The target, a MIP18 family-like domain-containing protein from Sphingobacteriaceae: MENFDITDHLSFMKAEILETLRLVMDPELHVNIIDLGLVYGVKIDEPEKQINIEMTLSSSYCPMGESILSAVKNCIEGHYAGFTANVELVWEPVWSYHNITEEGKKLLGI

The starting design, an 81-residue minibinder: SIPALERELEELLREAEPFEDDPNVKRLTDFIRESARSWRRRYKPRADRGDAYAARMYTRRLRLYIRWMRQLLEHLRRRAQ

Structure prediction before any mutation:
Amino acid sequence: MENFDITDHLSFMKAEILETLRLVMDPELHVNIIDLGLVYGVKIDEPEKQINIEMTLSSSYCPMGESILSAVKNCIEGHYAGFTANVELVWEPVWSYHNITEEGKKLLGI
Amino acid sequence: SIPALERELEELLREAEPFEDDPNVKRLTDFIRESARSWRRRYKPRADRGDAYAARMYTRRLRLYIRWMRQLLEHLRRRAQ
Repeated sequence: MENFDITDHLSFMKAEILETLRLVMDPELHVNIIDLGLVYGVKIDEPEKQINIEMTLSSSYCPMGESILSAVKNCIEGHYAGFTANVELVWEPVWSYHNITEEGKKLLGI
Repeated sequence: SIPALERELEELLREAEPFEDDPNVKRLTDFIRESARSWRRRYKPRADRGDAYAARMYTRRLRLYIRWMRQLLEHLRRRAQ
């Protein structure tokens, strides 16, 4: 309800994209990237049919990082026909385990 | 169950139809209809064959749409009063 514009379909679409990204798992932690707090933002350019995902990785030395980014792109493009997904890897703000959601902590046993 | 959730979503969408002369409302409900059809196509055949993961994913998505439709209808009915 807070800051959610019930009359704006882009608000619904952004929320739907975030839920869809729960399909993407970190292969080392076996927790989805949303509950790990790896996704920092979603922006939709509906006229250009682009979905821009801003995200990070839990470590700059993660060997599976390229695989995760590719999985995000494939997940979005597979579920939103006609849209191109652009995944931007950022390192700021620095990710820490404080980014993990309550559900993510439950899944990790912490 | 999935059939019960599908029926509930369909009923909520029907309840929104009187408000769809507002193009902003129609854009929202059409988005949900299209997205639900996409998720049904992707996951329902697997769920019907007993794929528990597909059933869980589709169930979660249907519940999300039901929650959004309830919020939308509450807003629209309040606005109409």

The site centres on a target helix that presents His9, Phe12, Met13, the acidic Glu16 and Glu19, and then Thr20, Arg22 and Leu23. Beside it lie a target loop carrying Phe4, Ile6 and Thr7, and another target helix carrying Gly78 and His79. The binder meets this surface with its second and third helices. All structures and binding outcomes here are computed predictions, not measurements.

What happens when serine 35, in the binder's second helix, is changed to alanine?

Prediction: The substitution is predicted to be neutral. Ser35 only grazes target Glu16, and alanine does the same, so the hydroxyl appears to contribute little in this design. Binder Phe31 loses its contact with that glutamate at no evident cost. The starting design is kept.

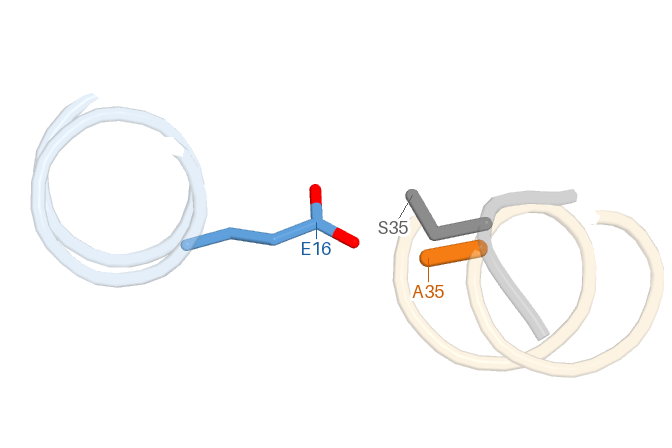
Serine 35 to alanine near target Glu16, with the old side chain in gray, the new one in orange and the target residue in blue. Dashes in these pictures mark polar contacts in a single prediction; the text counts only contacts that most of the models share.

How does the binder respond to changing asparagine 24 to aspartate, also in the second helix?

Prediction: Predicted affinity stays about the same, and the variant is set aside. Both side chains make only glancing contact with target Thr7. At this edge of the site, a new negative charge seems to find little to attract or repel it.

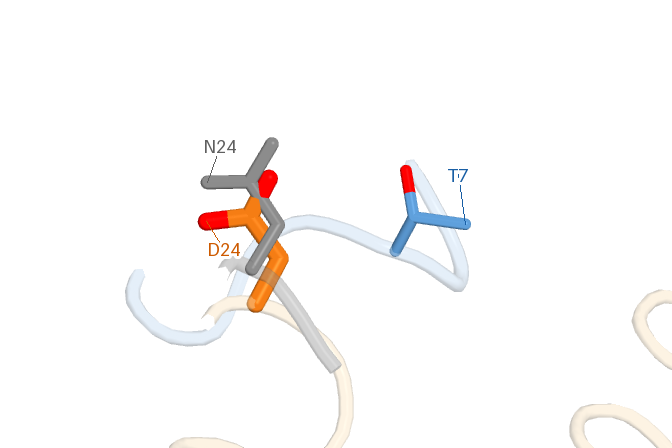
Asparagine 24 to aspartate, beside target Thr7.

In the third helix, what follows from changing leucine 72 to methionine?

Prediction: The modelled interface is about as good as before. Methionine rests against target Ile6 just as leucine does, suggesting that either hydrophobic side chain can cover this part of the loop. The binder keeps Leu72.

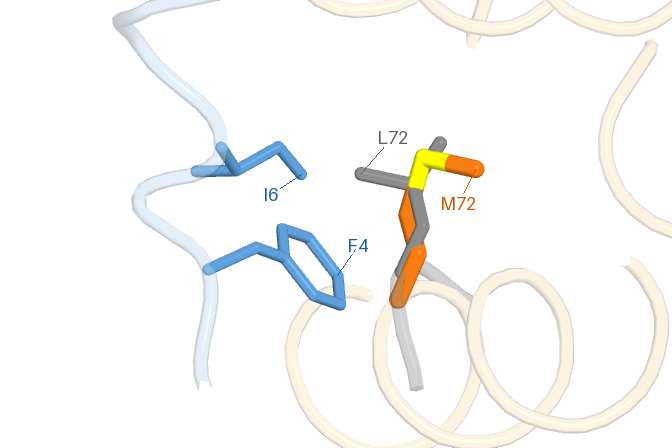
Leucine 72 to methionine, with target Phe4 and Ile6.

One turn further along, what does changing histidine 75 to tyrosine do?

Prediction: This variant is predicted to bind about as well as the start, and is not adopted. His75 lies against target Ile6, and the larger tyrosine also reaches target Phe4. Binder Asn24 and Gln71 gain contacts with the same loop, but binder Leu28 and Phe31 lose theirs with target His9 and Phe12, respectively. The gains and losses may cancel.

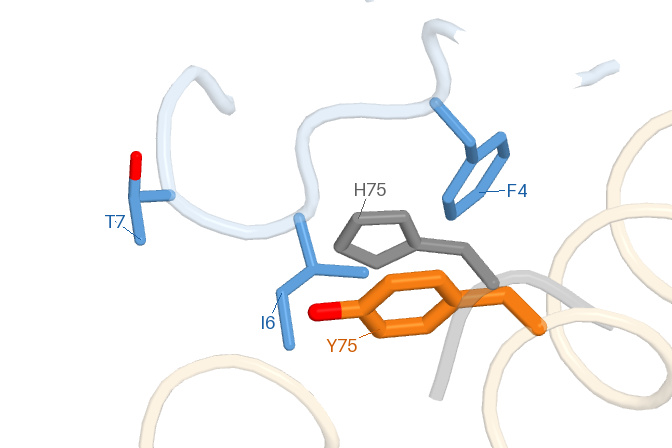
Histidine 75 to tyrosine, with target Phe4, Ile6 and Thr7.

What is the effect of changing phenylalanine 31, in the second helix, to tyrosine?

Prediction: Predicted affinity rises sharply, making this the best design so far. Both rings sit against target Phe12, Met13 and Glu16, but tyrosine's hydroxyl adds a hydrogen bond to the glutamate. Tyrosine probably suits this spot because it can cover a hydrophobic patch while donating to the carboxylate at its border.

The third helix also adjusts. Binder Leu64 now meets target Glu16, binder Tyr65 meets target Phe12, and binder Trp68 trades target Glu16 for Ile6. Tyr31 is carried forward.

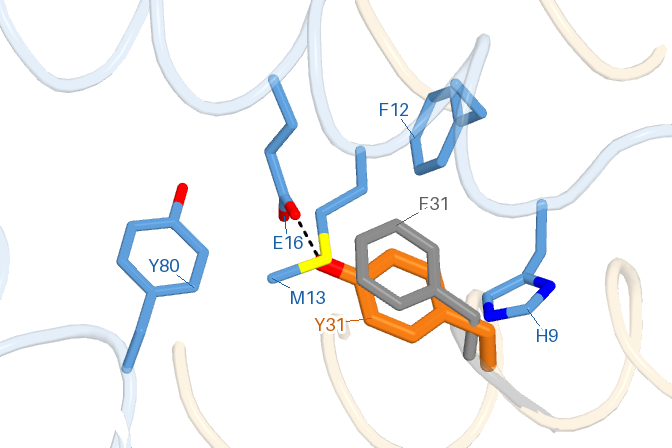
Phenylalanine 31 to tyrosine, among target His9, Phe12, Met13, Glu16 and Tyr80.

With Tyr31 in the binder, what comes of changing histidine 75 to serine?

Prediction: The substitution is predicted to be strongly deleterious, so His75 stays. Serine still touches target Ile6, but the contacts just gained by binder Leu64, Tyr65 and Trp68 disappear, and the tryptophan returns to target Glu16. Since tyrosine is tolerated here in the starting design, a ring's bulk may help seat the third helix.

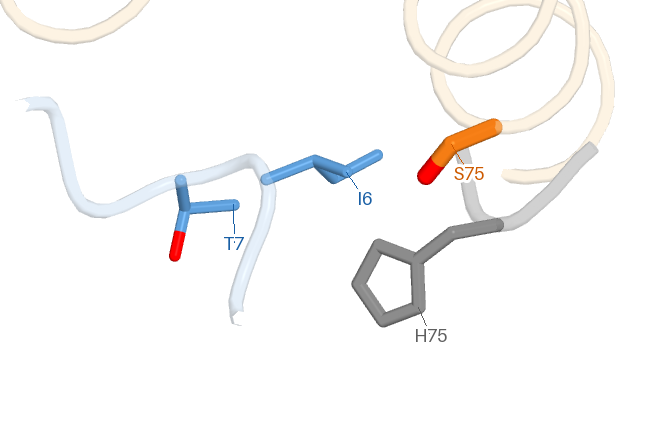
Histidine 75 to serine, beside target Ile6 and Thr7.

How does the design fare on changing arginine 60, in the third helix, to lysine?

Prediction: It is predicted to bind far worse, and Arg60 is retained. Arginine forms a salt bridge with target Glu19 and lies against target Arg22 despite their like charges, whereas lysine holds no lasting contact with the target. Elsewhere, binder Leu28, Leu64 and Tyr65 lose contacts while Arg42 and Trp68 gain them. Positive charge alone seems insufficient here; arginine's reach and flat guanidinium group probably matter.

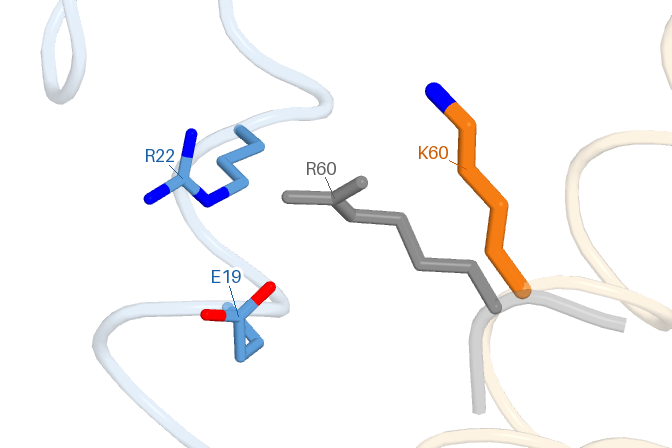
Arginine 60 to lysine, with target Glu19 and Arg22.

At the next position, what results from changing arginine 61 to leucine?

Prediction: The modelled interface improves greatly, and Leu61 joins Tyr31 in the best design so far. Arg61 makes a salt bridge with target Glu16 and a hydrogen bond to target Thr20, while leucine merely brushes target Glu16 and Glu19.

The new contacts appear nearby, where binder Trp39, Met57 and Leu64 settle against target Thr20, Arg22 and Ala15, respectively. One reading is that the long arginine obstructs its neighbours, and that their closer fit is worth more than its polar bonds.

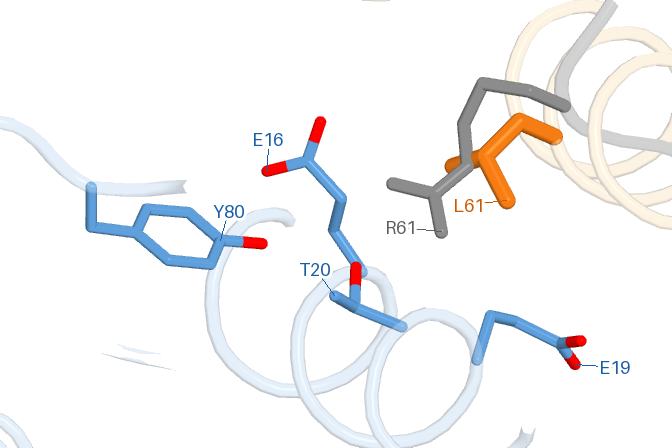
Arginine 61 to leucine, with target Glu16, Glu19, Thr20 and Tyr80.

What happens on changing glutamine 71, in the third helix, to alanine?

Prediction: Predicted affinity is essentially unchanged. Alanine preserves the contact with target Ile6, which suggests that the glutamine's amide adds little. The binder continues with Gln71.

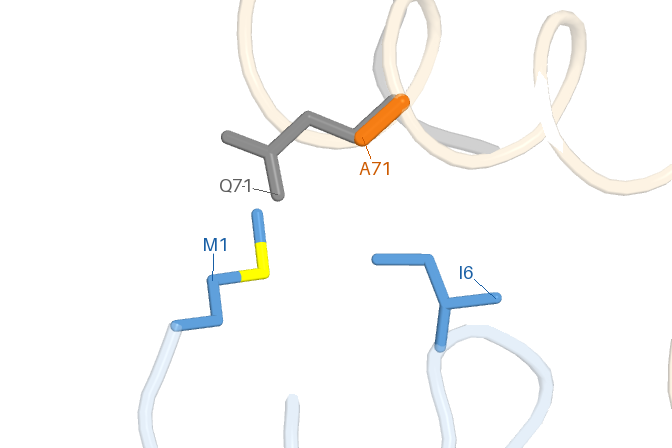
Glutamine 71 to alanine, with target Met1 and Ile6.

What does changing tryptophan 68 to histidine do in the same helix?

Prediction: The change is predicted to be neutral and is not carried forward. Trp68 spreads across target Phe4, Ile6, Ser11 and Phe12 and donates a hydrogen bond to the target backbone at Ile6. Histidine keeps that bond and the contacts with target Ile6 and Phe12, while binder Leu61 comes to rest on target Glu16. A ring with an NH donor may be the useful feature they share.

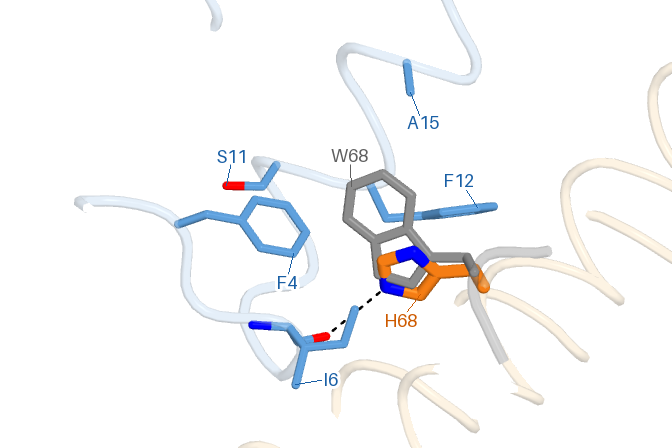
Tryptophan 68 to histidine, among target Phe4, Ile6, Ser11, Phe12 and Ala15.

In the second helix, what follows from changing arginine 42 to proline?

Prediction: The variant is predicted to bind about equally well, and Arg42 remains. Arginine hydrogen-bonds to the backbone of target Gly78 and leans on target His79, and proline does neither. Hydrogen bonds from binder Tyr43 to target His79 and from binder Tyr65 to target Glu16 also vanish. The contacts do not explain this tolerance, especially as proline tends to disrupt helices.

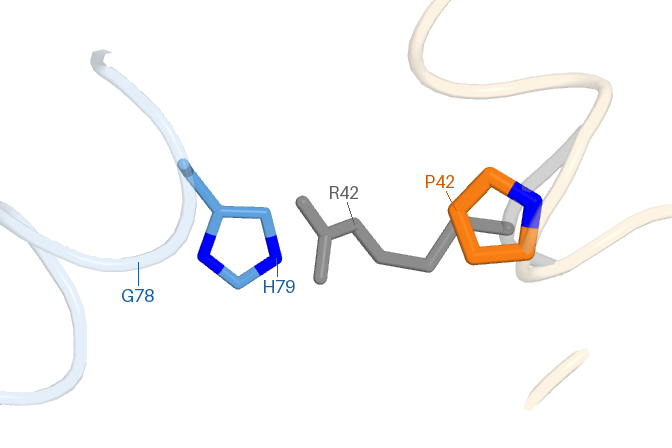
Arginine 42 to proline, beside target Gly78 and His79.

How does the complex respond to changing the binder's arginine 60 to tyrosine?

Prediction: The substitution is predicted to destabilize the complex and is dropped. Tyrosine still lies against target Arg22, without the charge repulsion, and binder Leu61 gains contact with target Glu19. However, the salt bridge to that glutamate is gone. Lysine loses it too, which points to the bridge as arginine's main contribution.

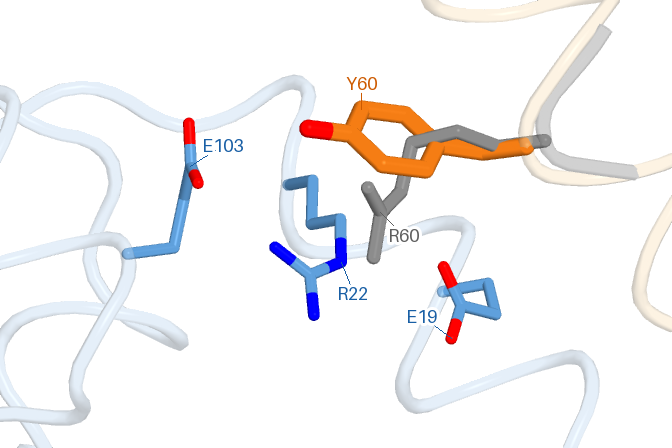
Arginine 60 to tyrosine, with target Glu19, Arg22 and Glu103.

What is the result of changing the binder's tyrosine 31 to asparagine?

Prediction: Predicted affinity falls steeply, so Tyr31 is kept. In the best design so far, it covers target His9, Phe12, Met13 and Glu16 and hydrogen-bonds to the glutamate. Asparagine scarcely reaches target His9, and binder Leu28 and Leu72 lose touch with target Phe12 and Thr7, respectively. An amide can donate hydrogen bonds, but this one appears too short to reach the carboxylate or fill the ring's space.

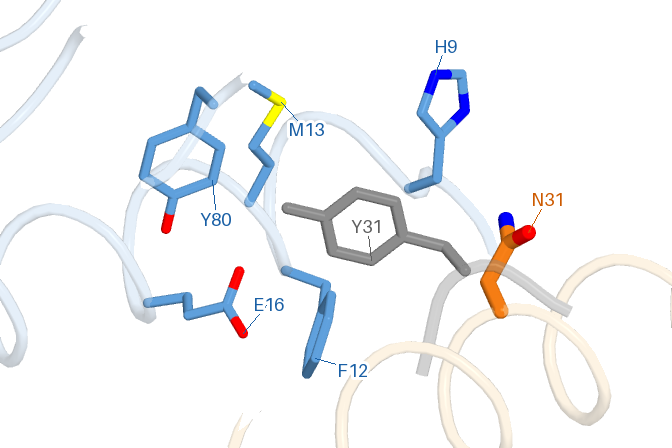
Tyrosine 31 to asparagine, among target His9, Phe12, Met13, Glu16 and Tyr80.

What comes of changing arginine 27, in the second helix, to glutamate?

Prediction: The charge reversal is predicted to be neutral, and the binder keeps Arg27. Either side chain rests on target His9. Glutamate also comes near the like charge of target Glu46 without an evident penalty, perhaps because water screens the pair.

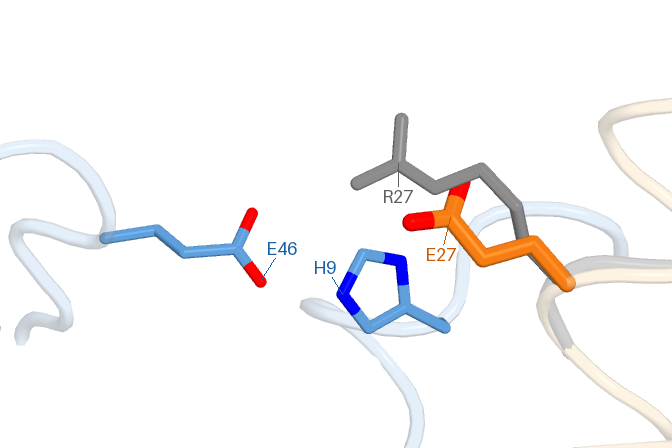
Arginine 27 to glutamate, with target His9 and Glu46.

And what of changing the adjacent leucine 28 to asparagine?

Prediction: The modelled interface deteriorates, and Leu28 stays. Leucine fits against target Thr7, His9 and Phe12. Asparagine keeps only the histidine contact and adds a hydrogen bond to the backbone of target Ile6. That bond apparently cannot repay the loss of hydrophobic cover.

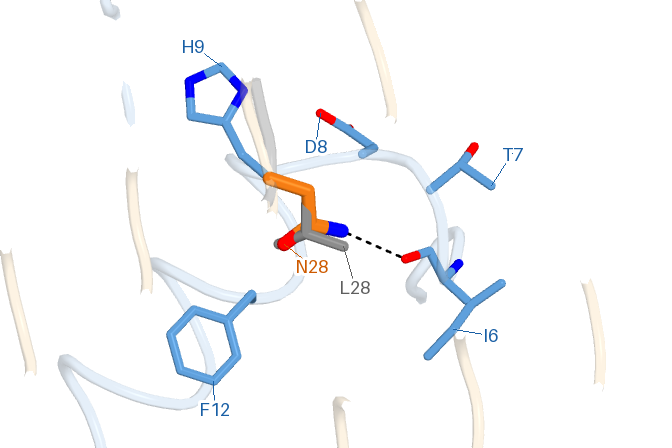
Leucine 28 to asparagine, with target Ile6, Thr7, Asp8, His9 and Phe12.

How does changing the binder's arginine 42 to methionine turn out?

Prediction: Predicted affinity hardly moves, and the variant is set aside. Methionine maintains the contact with target His79 but gives up the hydrogen bond to the backbone of target Gly78. Together with the proline variant, this suggests that little depends on this side chain.

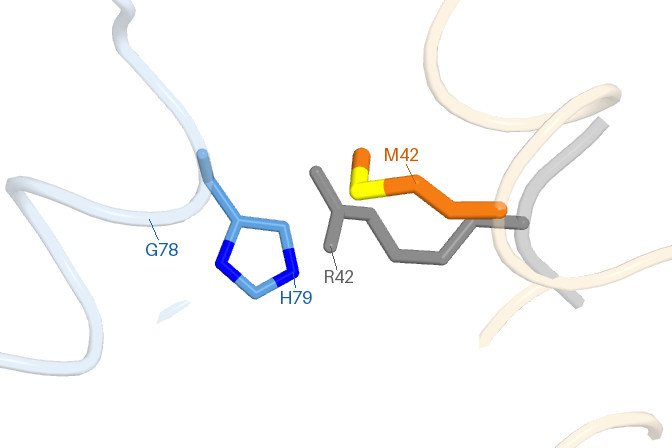
Arginine 42 to methionine, beside target Gly78 and His79.

What is the effect of changing the binder's serine 35 to aspartate?

Prediction: This variant is predicted to bind worse, so Ser35 is retained. In the best design so far, the serine hydrogen-bonds to target Glu16, and aspartate replaces that bond with a nearby negative charge. Binder Tyr31 no longer lies against the glutamate and binder Tyr65 loses its hydrogen bond to it, though binder Leu61 gains contact. Repulsion is the likely cause, since alanine is tolerated, albeit in the starting design, where the serine makes no such bond.

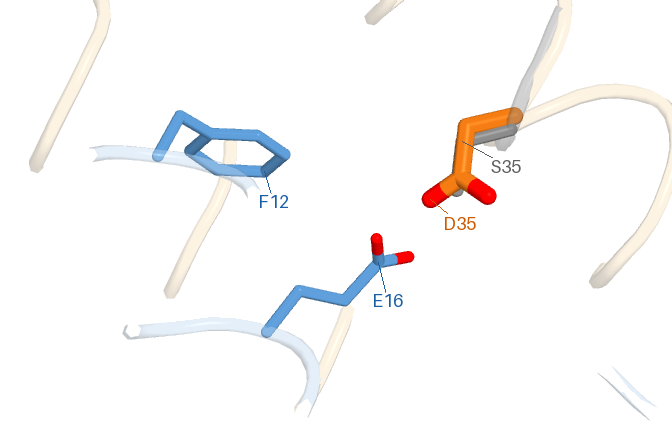
Serine 35 to aspartate, with target Phe12 and Glu16.

In the third helix, what happens on changing tyrosine 65 to alanine?

Prediction: The substitution is predicted to be beneficial, and Ala65 enters the best design so far. Tyr65 touches target Phe12 and hydrogen-bonds to target Glu16, while alanine keeps only the first contact.

Binder Trp39, however, leaves target Thr20 and His79 to lie against target Phe12 and Glu16, forming its own hydrogen bond to the glutamate. Binder Tyr31 stops resting on that residue but remains hydrogen-bonded to it. The small side chain seems to make room for tryptophan to take over the role of binder Tyr65.

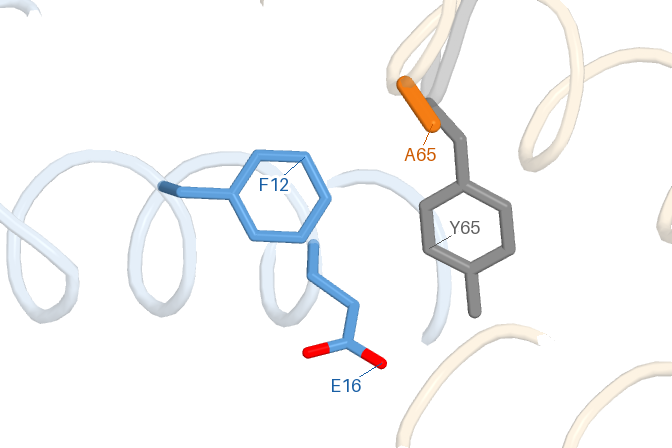
Tyrosine 65 to alanine, with target Phe12 and Glu16.

With Ala65 in the binder, what does changing leucine 61 to phenylalanine do?

Prediction: The modelled interface holds steady, and Leu61 stays. Phenylalanine presses against target Glu16, Glu19 and Thr20, which leucine only skims. Binder Tyr31 and Met57 also regain contact with target Glu16 and Arg22, respectively, yet the added contacts bring no clear predicted gain. Because this large ring is tolerated, arginine's drawback here may lie in its charge or geometry more than its bulk.

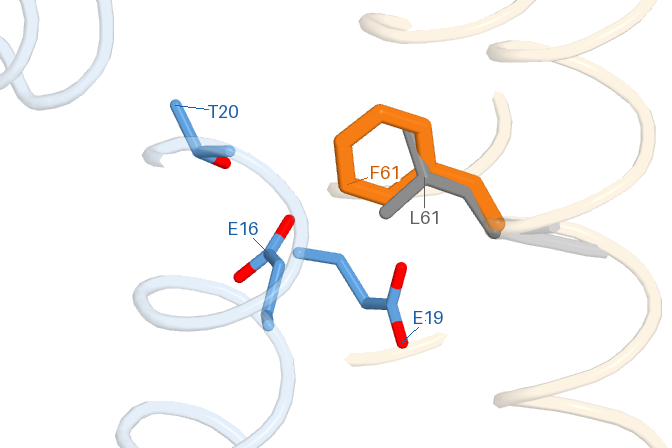
Leucine 61 to phenylalanine, with target Glu16, Glu19 and Thr20.

The best design overall combines phenylalanine 31 to tyrosine, arginine 61 to leucine and tyrosine 65 to alanine. It is predicted to bind far better than the start, and its interface is modelled with confidence.

Its sequence: SIPALERELEELLREAEPFEDDPNVKRLTDYIRESARSWRRRYKPRADRGDAYAARMYTRLLRLAIRWMRQLLEHLRRRAQ

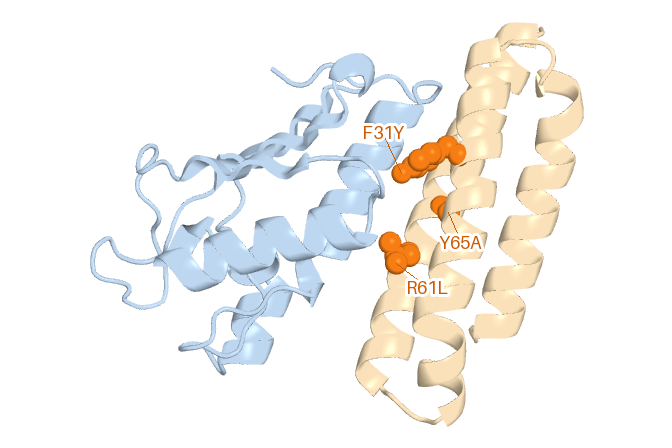
The final complex, with the target in pale blue, the binder in pale orange and the side chains that differ from the start as orange spheres.

Against this target, the predictions favor a binder that covers the hydrophobic surface around target Phe12 and offers uncharged hydrogen-bond donors to target Glu16. Binder Tyr31 does both, supported by hydrophobic Leu28 and by the donors Ser35 and Trp39. They also favor a nonpolar residue such as leucine or phenylalanine at binder position 61, and a small one at 65 that leaves space for the tryptophan. Arginine is preferred at binder position 60, where it pairs with target Glu19. Near target Ile6, rings serve well: tryptophan or histidine at binder position 68, and histidine or possibly tyrosine at 75.

The predictions disfavor a short polar side chain at binder positions 28, 31 or 75, a negative charge at 35, lysine or tyrosine at 60, and arginine at 61 despite its salt bridge. Binder positions 24, 27, 42, 71 and 72 tolerate the substitutions tried, with no predicted gain.